Mutating a nanobody against a MaoC-like domain-containing protein

The surface covered by the nanobody lay across the β-strands and adjoining loops of a MaoC-like domain-containing protein from Bacteroidota, where hydrophobic side chains mingled with threonines and charged residues. All structures and binding effects described here were predicted by computation, and none is an experimental observation.

Target sequence: MNTIQRPKIDDVFTFDFTFTEEEIQLYAKISGDCNPIHVSESYSKDTIFGRCIVHGYYSISIFSKVYGTLLYPEEHILISQNAKYLKPIFTGIEYTSIFTVKEIHPDKNRVLYKNEIFQKETGELKVTGEALLMNRKHYSW

Starting nanobody: QVQLVESGGGLVQAGGSLRLSCAASGSFSSTDRMGWYRQAPGKQRELVAAILSKSYLIYADSVKGRFTLSRDNAKNTVYLQMNSLKPEDTAVYYCNVQNEEDYWGQGTQVTVSS

Backbone model:
């Protein structure tokens, strides 16, 4: 990596992913959120969802993975994140996360991203939100 | 509140072309997901094509290479160019805008005769 890359308004980054049952069980243990809607198929079969659903907070952990390891990761600091959980996320289903540059604030070394999760096969929007990120290396012009 | 006005449907012979239009008005962003779904009698509504964000396009496998989705941001209008139409493309086509809310048009009938 020999040059410093910088974002532009409307730049789009994508990351495809699937959650596994093992990941959800681990998250339930670490977070303490062992609500049966997340971890018990026998319980969840009788709910409006018909199966276990991924924890809302865990579903957006994909944004942390992208910002911390893939998208300008060196010195990338999360300042704020909001999210609206529109439809359930399931294990074993392919999703596409999409990150769109909405605002660039070079005087504060910050970029505002729109971040979304879509079901890949149907295009259905599951989660939407915005995040403000700071990066003294990449968000400095 | 988003209002959607669809047009361009009709009757066409197999192998022909149609261009669907969806004019959007109200409060939405050019990065909001916009697209087309269709529903044939007795079938579930299915994806045809969508713009998930500014430049990320998806197409159903059954229409790849034949249909092209585009957007005119100045007119807030999304177009679906449908070429090489087949009888199995016969359906009601619905325009959709999705943000925090899910907005649908009334639908426009496309009928492809053999």
């Amino acid at each position: 990596m020999n040059t410093i890359q910088r974002p532009k308004i409307d730049d789009v980054f994508t990351f495809d992913f699937t959650f596994t049952e093992e990941e959800i069980q681990l998250y339930a243990k670490i977070s303490g959120d062992c609500n049966p809607i997340h971890v018990s198929e026998s319980y969840s079969k009788d709910t409006i969802f018909g199966r276990c659903i991924v924890h809302g907070y865990y579903s957006i952990s994909i944004f942390s993975k992208v910002y911390g390891t893939l998208l300008y990761p060196e010195e990338h600091i999360l300042i704020s994140q909001n999210a609206k959980y529109l439809k359930p996320i399931f294990t074993g289903i392919e999703y596409t996360s999409i990150f769109t540059v909405k605002e660039i604030h070079p005087d504060k070394n910050r970029v505002l991203y729109k971040n979304e999760i879509f079901q890949k096969e149907t295009g259905e929007l599951k989660v939407t939100g915005e995040a403000l990120l700071m990066n003294r290396k990449h968000y400095s012009w | 509140q988003v209002q959607l006005v669809e047009s361009g449907g009709g009757l066409v012979q197999a192998g022909g072309s149609l261009r669907l239009s969806c004019a959007a008005s109200g409060s939405f962003s050019s990065t909001d997901r916009m697209g087309w779904y269709r529903q044939a009698p007795g079938k579930q509504r299915e994806l045809v094509a969508a713009i998930l964000s500014k430049s990320y396009l998806i197409y159903a496998d059954s229409v790849k290479g034949r249909f092209t989705l585009s957007r005119d941001n100045a007119k807030n209008t999304v177009y679906l160019q449908m070429n090489s139409l087949k009888p199995e493309d016969t359906a009601v086509y619905y325009c959709n805008v999705q943000n925090e809310e899910d907005y649908w048009g009334q639908g426009t009938q496309v009928t492809v005769s053999s």

Residues were numbered sequentially along each chain, with no antibody numbering scheme. Each mutant was built on and compared with the baseline, the best design up to that point. All mutations were in the binder.

1. The first mutant combined L52Y and S53L in CDR2 with E100R in CDR3. Leu52 had packed against target Ile98, Phe118 and Gly123, Ser53 had hydrogen-bonded to target Thr100, and Glu100 had formed a salt bridge with target Lys84. The mutant ranked far lower and could not be placed reliably. Crowding in CDR2 or repulsion from the lysine may have contributed.

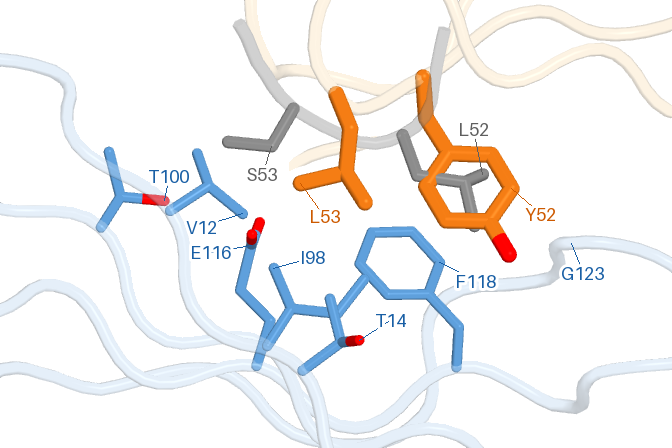
L52Y and S53L near target Ile98, Thr100 and Phe118, with old side chains in gray, new ones in orange and target residues in blue. Dashes in these pictures mark polar contacts in a single prediction; a bond that most other predictions lack is treated as absent in the text.

2. S29G, S53I and Q98F altered all three CDRs. Ser29 had grazed target Lys102, Ser53 had bonded to target Thr100, and Gln98 had packed on target Leu125 while hydrogen-bonding to its backbone. This was a much poorer predicted binder, with no dependable pose. Two hydrogen-bonding side chains were removed at once, so neither could be singled out.

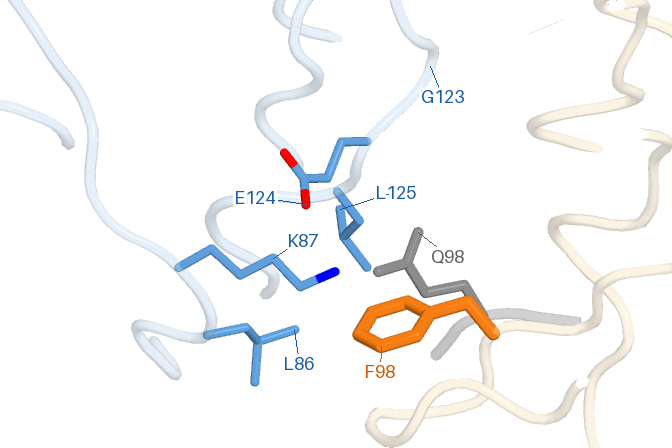
Q98F beside target Lys87, Glu124 and Leu125.

3. Q98V alone replaced the CDR3 glutamine that lay against target Leu125. It was predicted to be deleterious. Valine kept the packing but lost the hydrogen bond, and binder Leu52 lost contact with target Gly123. The exposed loop backbone probably needed a polar partner.

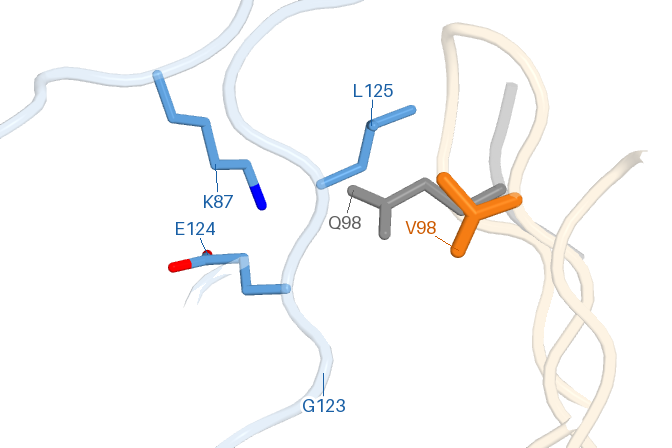
Q98V beside target Gly123, Glu124 and Leu125.

4. L52I, S53G and D102S changed the leucine on target Ile98 and Phe118, the serine bonded to target Thr100, and the CDR3 aspartate paired with target Lys87. The combination ranked much lower, and its position on the target was uncertain. Reshaping the hydrophobic contact while removing two polar links may have been too much.

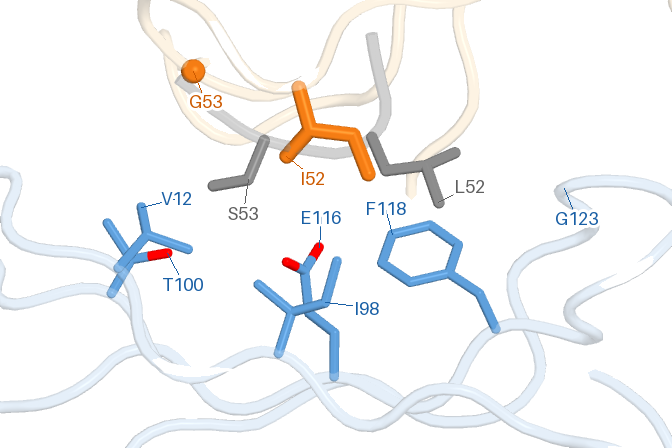
L52I and S53G, overlaid on the earlier design's pose, near target Ile98, Thr100 and Phe118.

5. L52V shortened the CDR2 leucine that touched target Ile98, Phe118 and Gly123. The result was a poorer predicted binder. Valine reached only Ile98, and binder Tyr56 lost its packing on target Thr96, suggesting that the shorter, β-branched side chain fitted this patch less well.

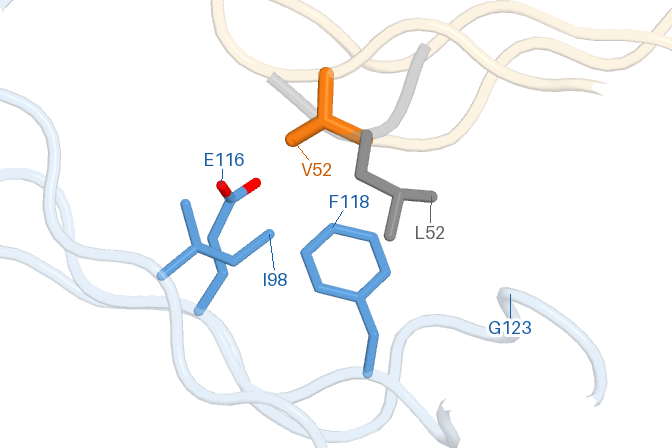
L52V near target Ile98, Phe118 and Gly123.

6. E100Y replaced the glutamate that both packed against target Lys84 and paired with its charge. The mutant ranked lower. Tyrosine packed on target Lys84 and Thr128, but the added contact apparently did not repay the loss of the salt bridge.

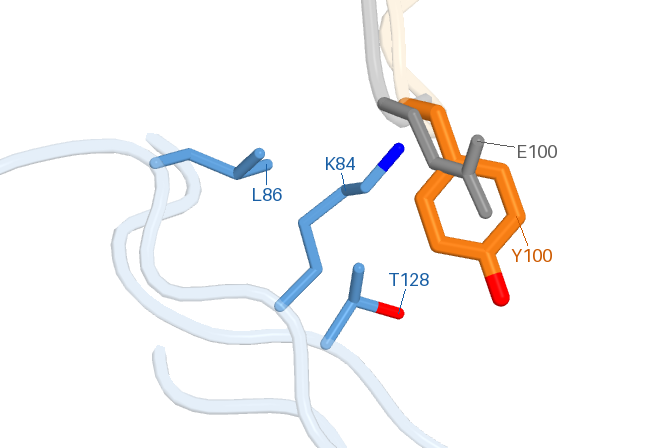
E100Y among target Lys84, Leu86 and Thr128.

7. E101G removed a CDR3 side chain that had no persistent contact with the target. The mutation was predicted to be beneficial and entered the baseline. Glycine made no lasting contact either, so the interface offered no explanation, although greater backbone freedom might have helped the loop settle.

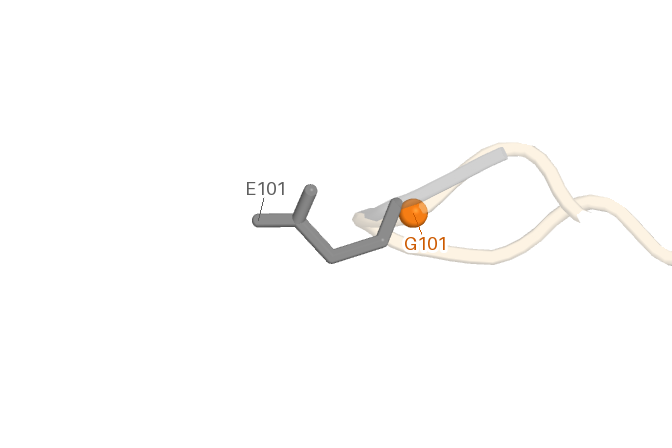
E101G, with no target residue near enough to be drawn.

8. S53G, on its own, removed the CDR2 hydroxyl bonded to target Thr100. A poorer predicted binder resulted. Glycine merely brushed target Ile98, Glu116 and Phe118, and in this background nothing seemed to make up for the missing bond.

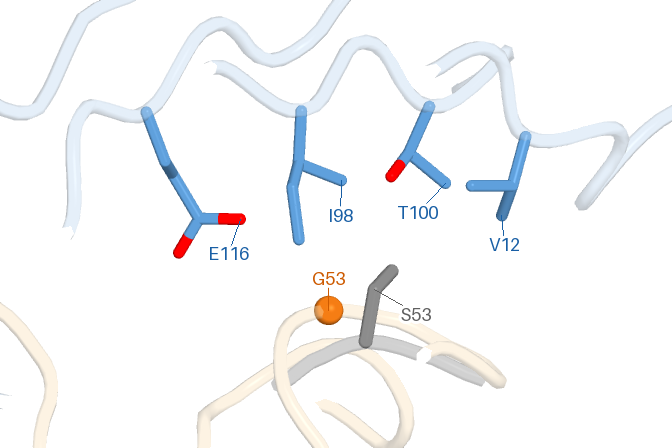
S53G near target Val12, Ile98, Thr100 and Glu116.

9. T31W, S53I and N99V introduced three hydrophobic side chains. Thr31 in CDR1 had hydrogen-bonded to target Lys102 and Lys114, Ser53 had bonded to target Thr100, and Asn99 in CDR3 had lightly touched target Leu86 and Leu125. The mutant ranked far below the baseline, without a credible pose. Bulky groups may have suited the polar sites poorly, though their separate effects were unresolved.

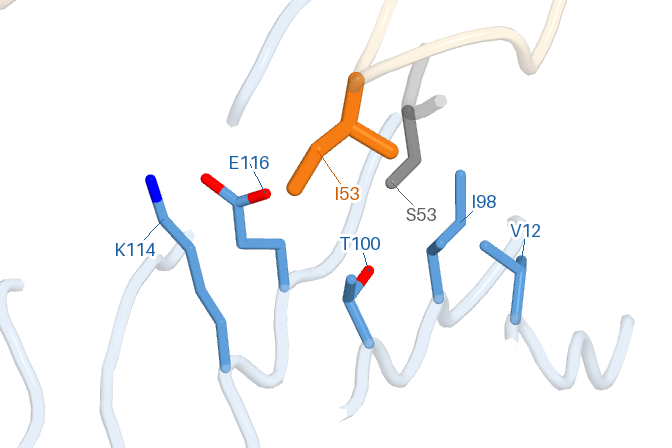
S53I near target Ile98, Thr100 and Glu116.

10. F28V reduced a CDR1 aromatic residue that made no regular contact with the target. It was predicted to be neutral and was not retained. Valine also stayed clear of the target, consistent with a position outside the interface.

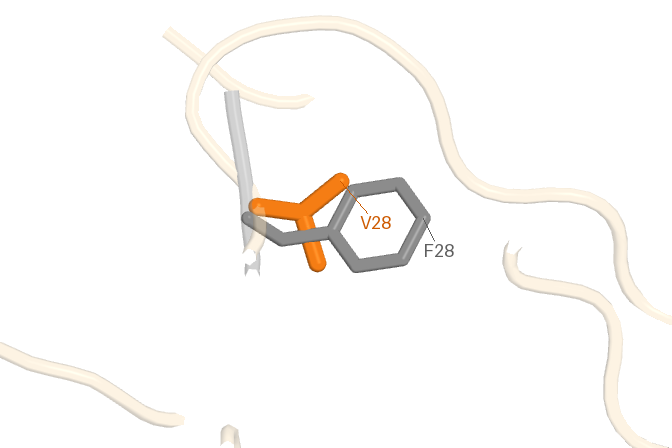
F28V, with no target residue within drawing range.

11. Y56R replaced the CDR2 ring that lay across target Thr14, Thr96 and Ile98. The mutation was predicted to be deleterious. Arginine packed on the latter two, hydrogen-bonded to Thr96 and formed a salt bridge with target Asp16, but came close to the like charge of target Lys120. Binder Ser53 traded its bond to target Thr100 for packing on target Val12 and Ile98, while binder Ser29 gained a bond to target Lys102. Repulsion and the loss of the flat ring plausibly outweighed these gains.

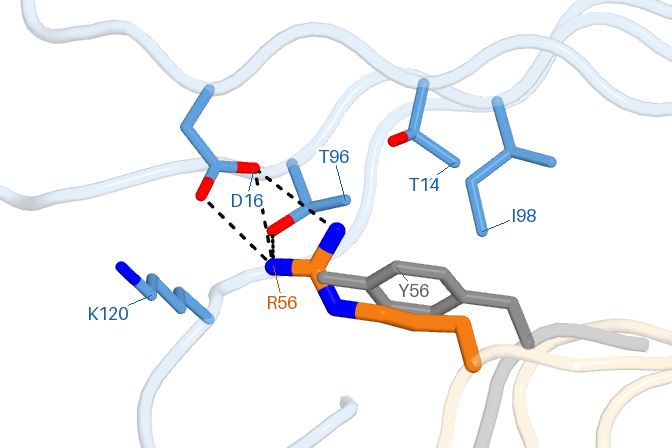
Y56R among target Thr14, Asp16, Thr96, Ile98 and Lys120.

12. F28V and S53G were combined with K54P. Phe28 had lacked stable contacts, Ser53 had bonded to target Thr100, and Lys54 in CDR2 had packed and formed a salt bridge with target Asp10. The mutant ranked higher, and all three mutations were carried forward. Pro54 packed on target Asp10, Val12 and Thr100, Gly53 skimmed target Glu116 and Phe118, and Val28 remained out of contact. Since neither F28V nor S53G had helped alone, the proline probably mattered, perhaps through a turn that needed the adjacent glycine. K54P was never tested separately, however.

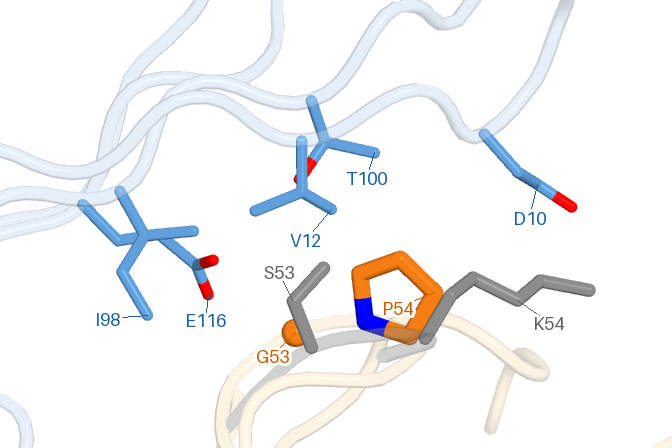
K54P and S53G near target Asp10, Val12 and Thr100.

13. D32G removed the CDR1 carboxylate paired with target Lys114. This gave a poorer predicted binder. The glycine backbone bonded to target Glu116, binder Ser30 bonded to target Lys102, and binder Thr31 packed on target Thr100 and Lys102. However, Thr31 lost its bond to target Lys114, binder Arg33 left target Phe118, and binder Asp102 lost its salt bridge with target Lys87. The aspartate may therefore have steadied the wider interface.

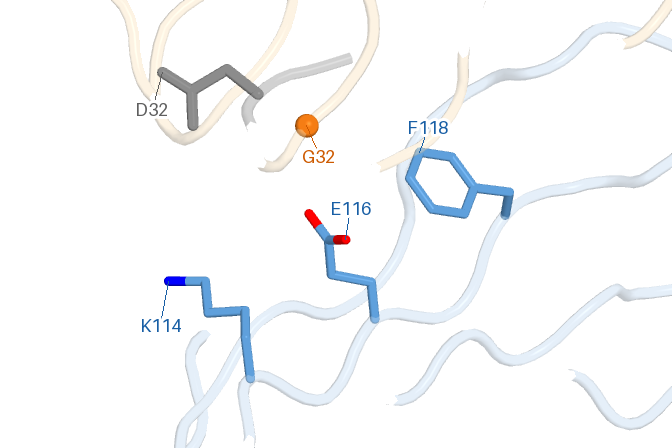
D32G near target Lys114, Glu116 and Phe118.

14. Q98R put a longer, charged side chain in place of the glutamine bonded to the backbone of target Leu125. The mutation was predicted to be strongly deleterious, and no reliable pose emerged. Arginine may have been too long for the site or repelled by nearby target Lys87.

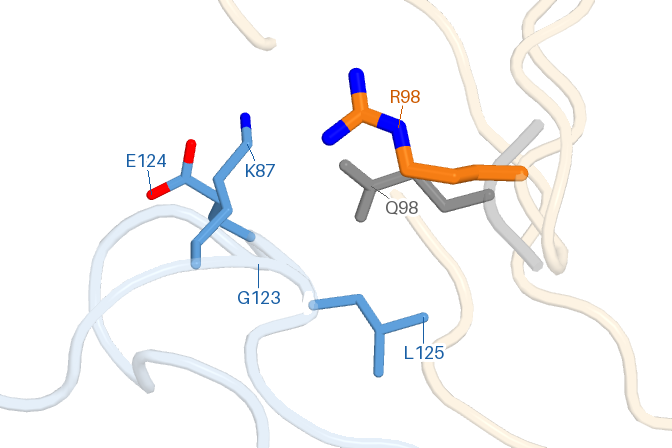
Q98R near target Lys87, Glu124 and Leu125.

15. R33A truncated a CDR1 arginine that packed on target Phe118 and hydrogen-bonded to the backbone of target Gly123. The mutant was a better predicted binder and became the baseline. Alanine still touched Phe118, and binder Gln98 took over the bond to Gly123. The small side chain probably preserved the hydrophobic contact while making room for the glutamine.

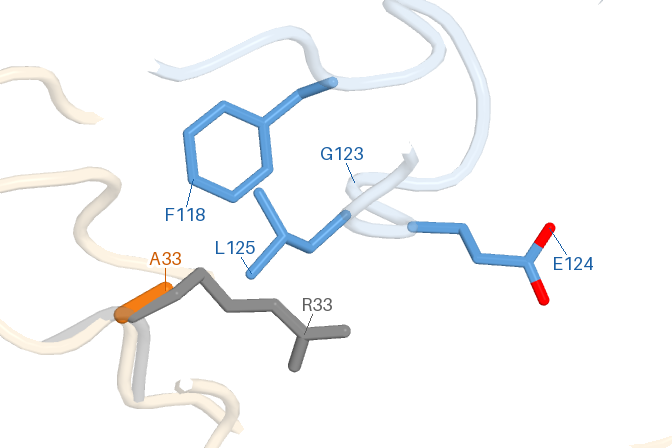
R33A near target Phe118, Gly123 and Leu125.

16. D32N, G53D and Q98D removed one negative charge and added two. Asp32 had paired with target Lys114, and Gly53 had lain lightly against target Glu116 and Phe118. Gln98 had bonded to the backbone of target Gly123 and Leu125 and packed on target Glu124 and Leu125. The mutant ranked far lower and had no trustworthy pose. The loss of the charge pair, or acids placed near target glutamates, could each have contributed.

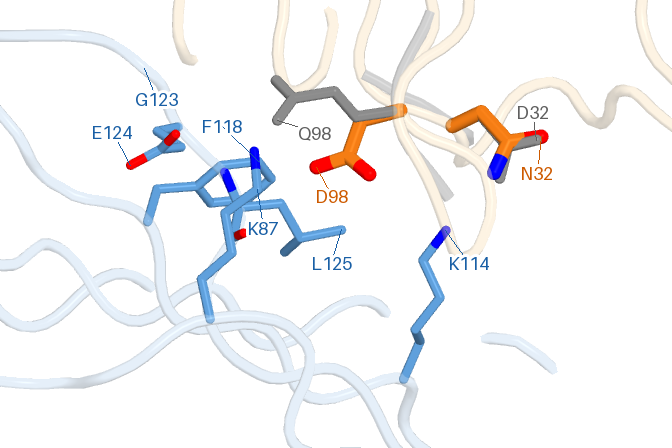
Q98D and D32N, overlaid on the earlier design's pose, near target Lys114, Gly123, Glu124 and Leu125.

17. L52I moved the branch point of the side chain resting on target Ile98 and Phe118. The mutant ranked lower. Isoleucine kept both contacts, while binder Gln98 lost its packing on target Glu124. The contacts explained little, but valine had also fared worse, suggesting that β-branching was unwelcome here.

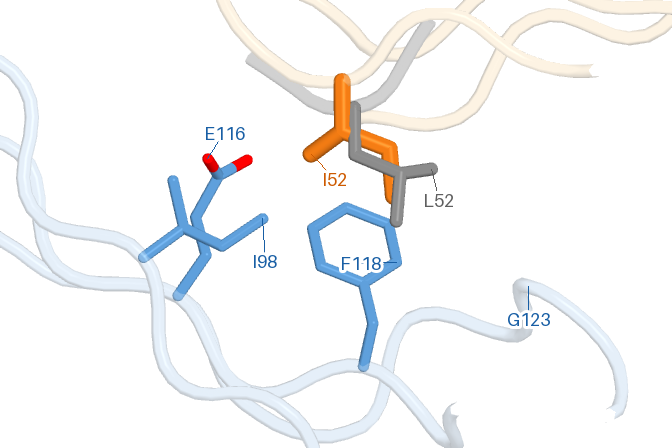
L52I near target Ile98 and Phe118.

The best design overall was mutant 15, which carried F28V, R33A, S53G, K54P and E101G. It ranked far higher than the starting nanobody, and its interface was predicted with confidence.

Final nanobody: QVQLVESGGGLVQAGGSLRLSCAASGSVSSTDAMGWYRQAPGKQRELVAAILGPSYLIYADSVKGRFTLSRDNAKNTVYLQMNSLKPEDTAVYYCNVQNEGDYWGQGTQVTVSS

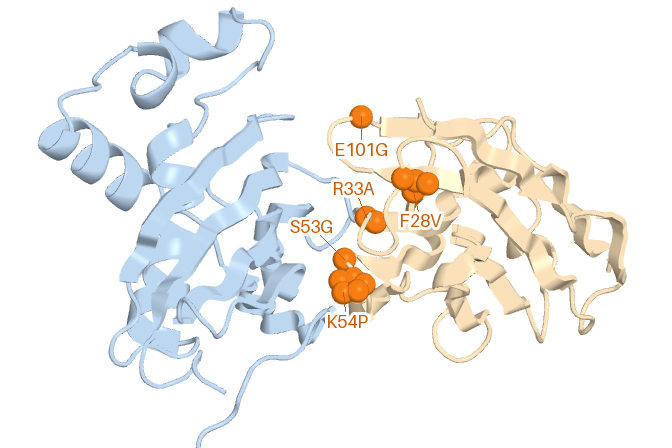
The final complex, with the target in pale blue, the binder in pale orange and side chains that differ from the start as orange spheres.

On this target, the predictions favored a closely fitted hydrophobic center: binder Leu52 on target Ile98 and Phe118, a small Ala33 against the same phenylalanine, and the ring of Tyr56 across target Thr14, Thr96 and Ile98. The binder's Gly53 and Pro54, favored when introduced together, extended the packing to target Val12 and Thr100. The target's loop backbone called for neutral hydrogen-bonding partners, with binder Gln98 reaching Gly123 and Leu125, and framework Tyr37 reaching Thr122, on which framework Leu47 also packed.

Around this center, binder Asp32, Glu100 and Asp102 met target Lys114, Lys84 and Lys87, respectively, and binder Thr31 bonded to target Lys102 and Lys114. The predictions argued against giving up the acids at binder positions 32 and 100, β-branching at 52, arginine at 56, replacing Gln98, or changing Ser53 to glycine in isolation.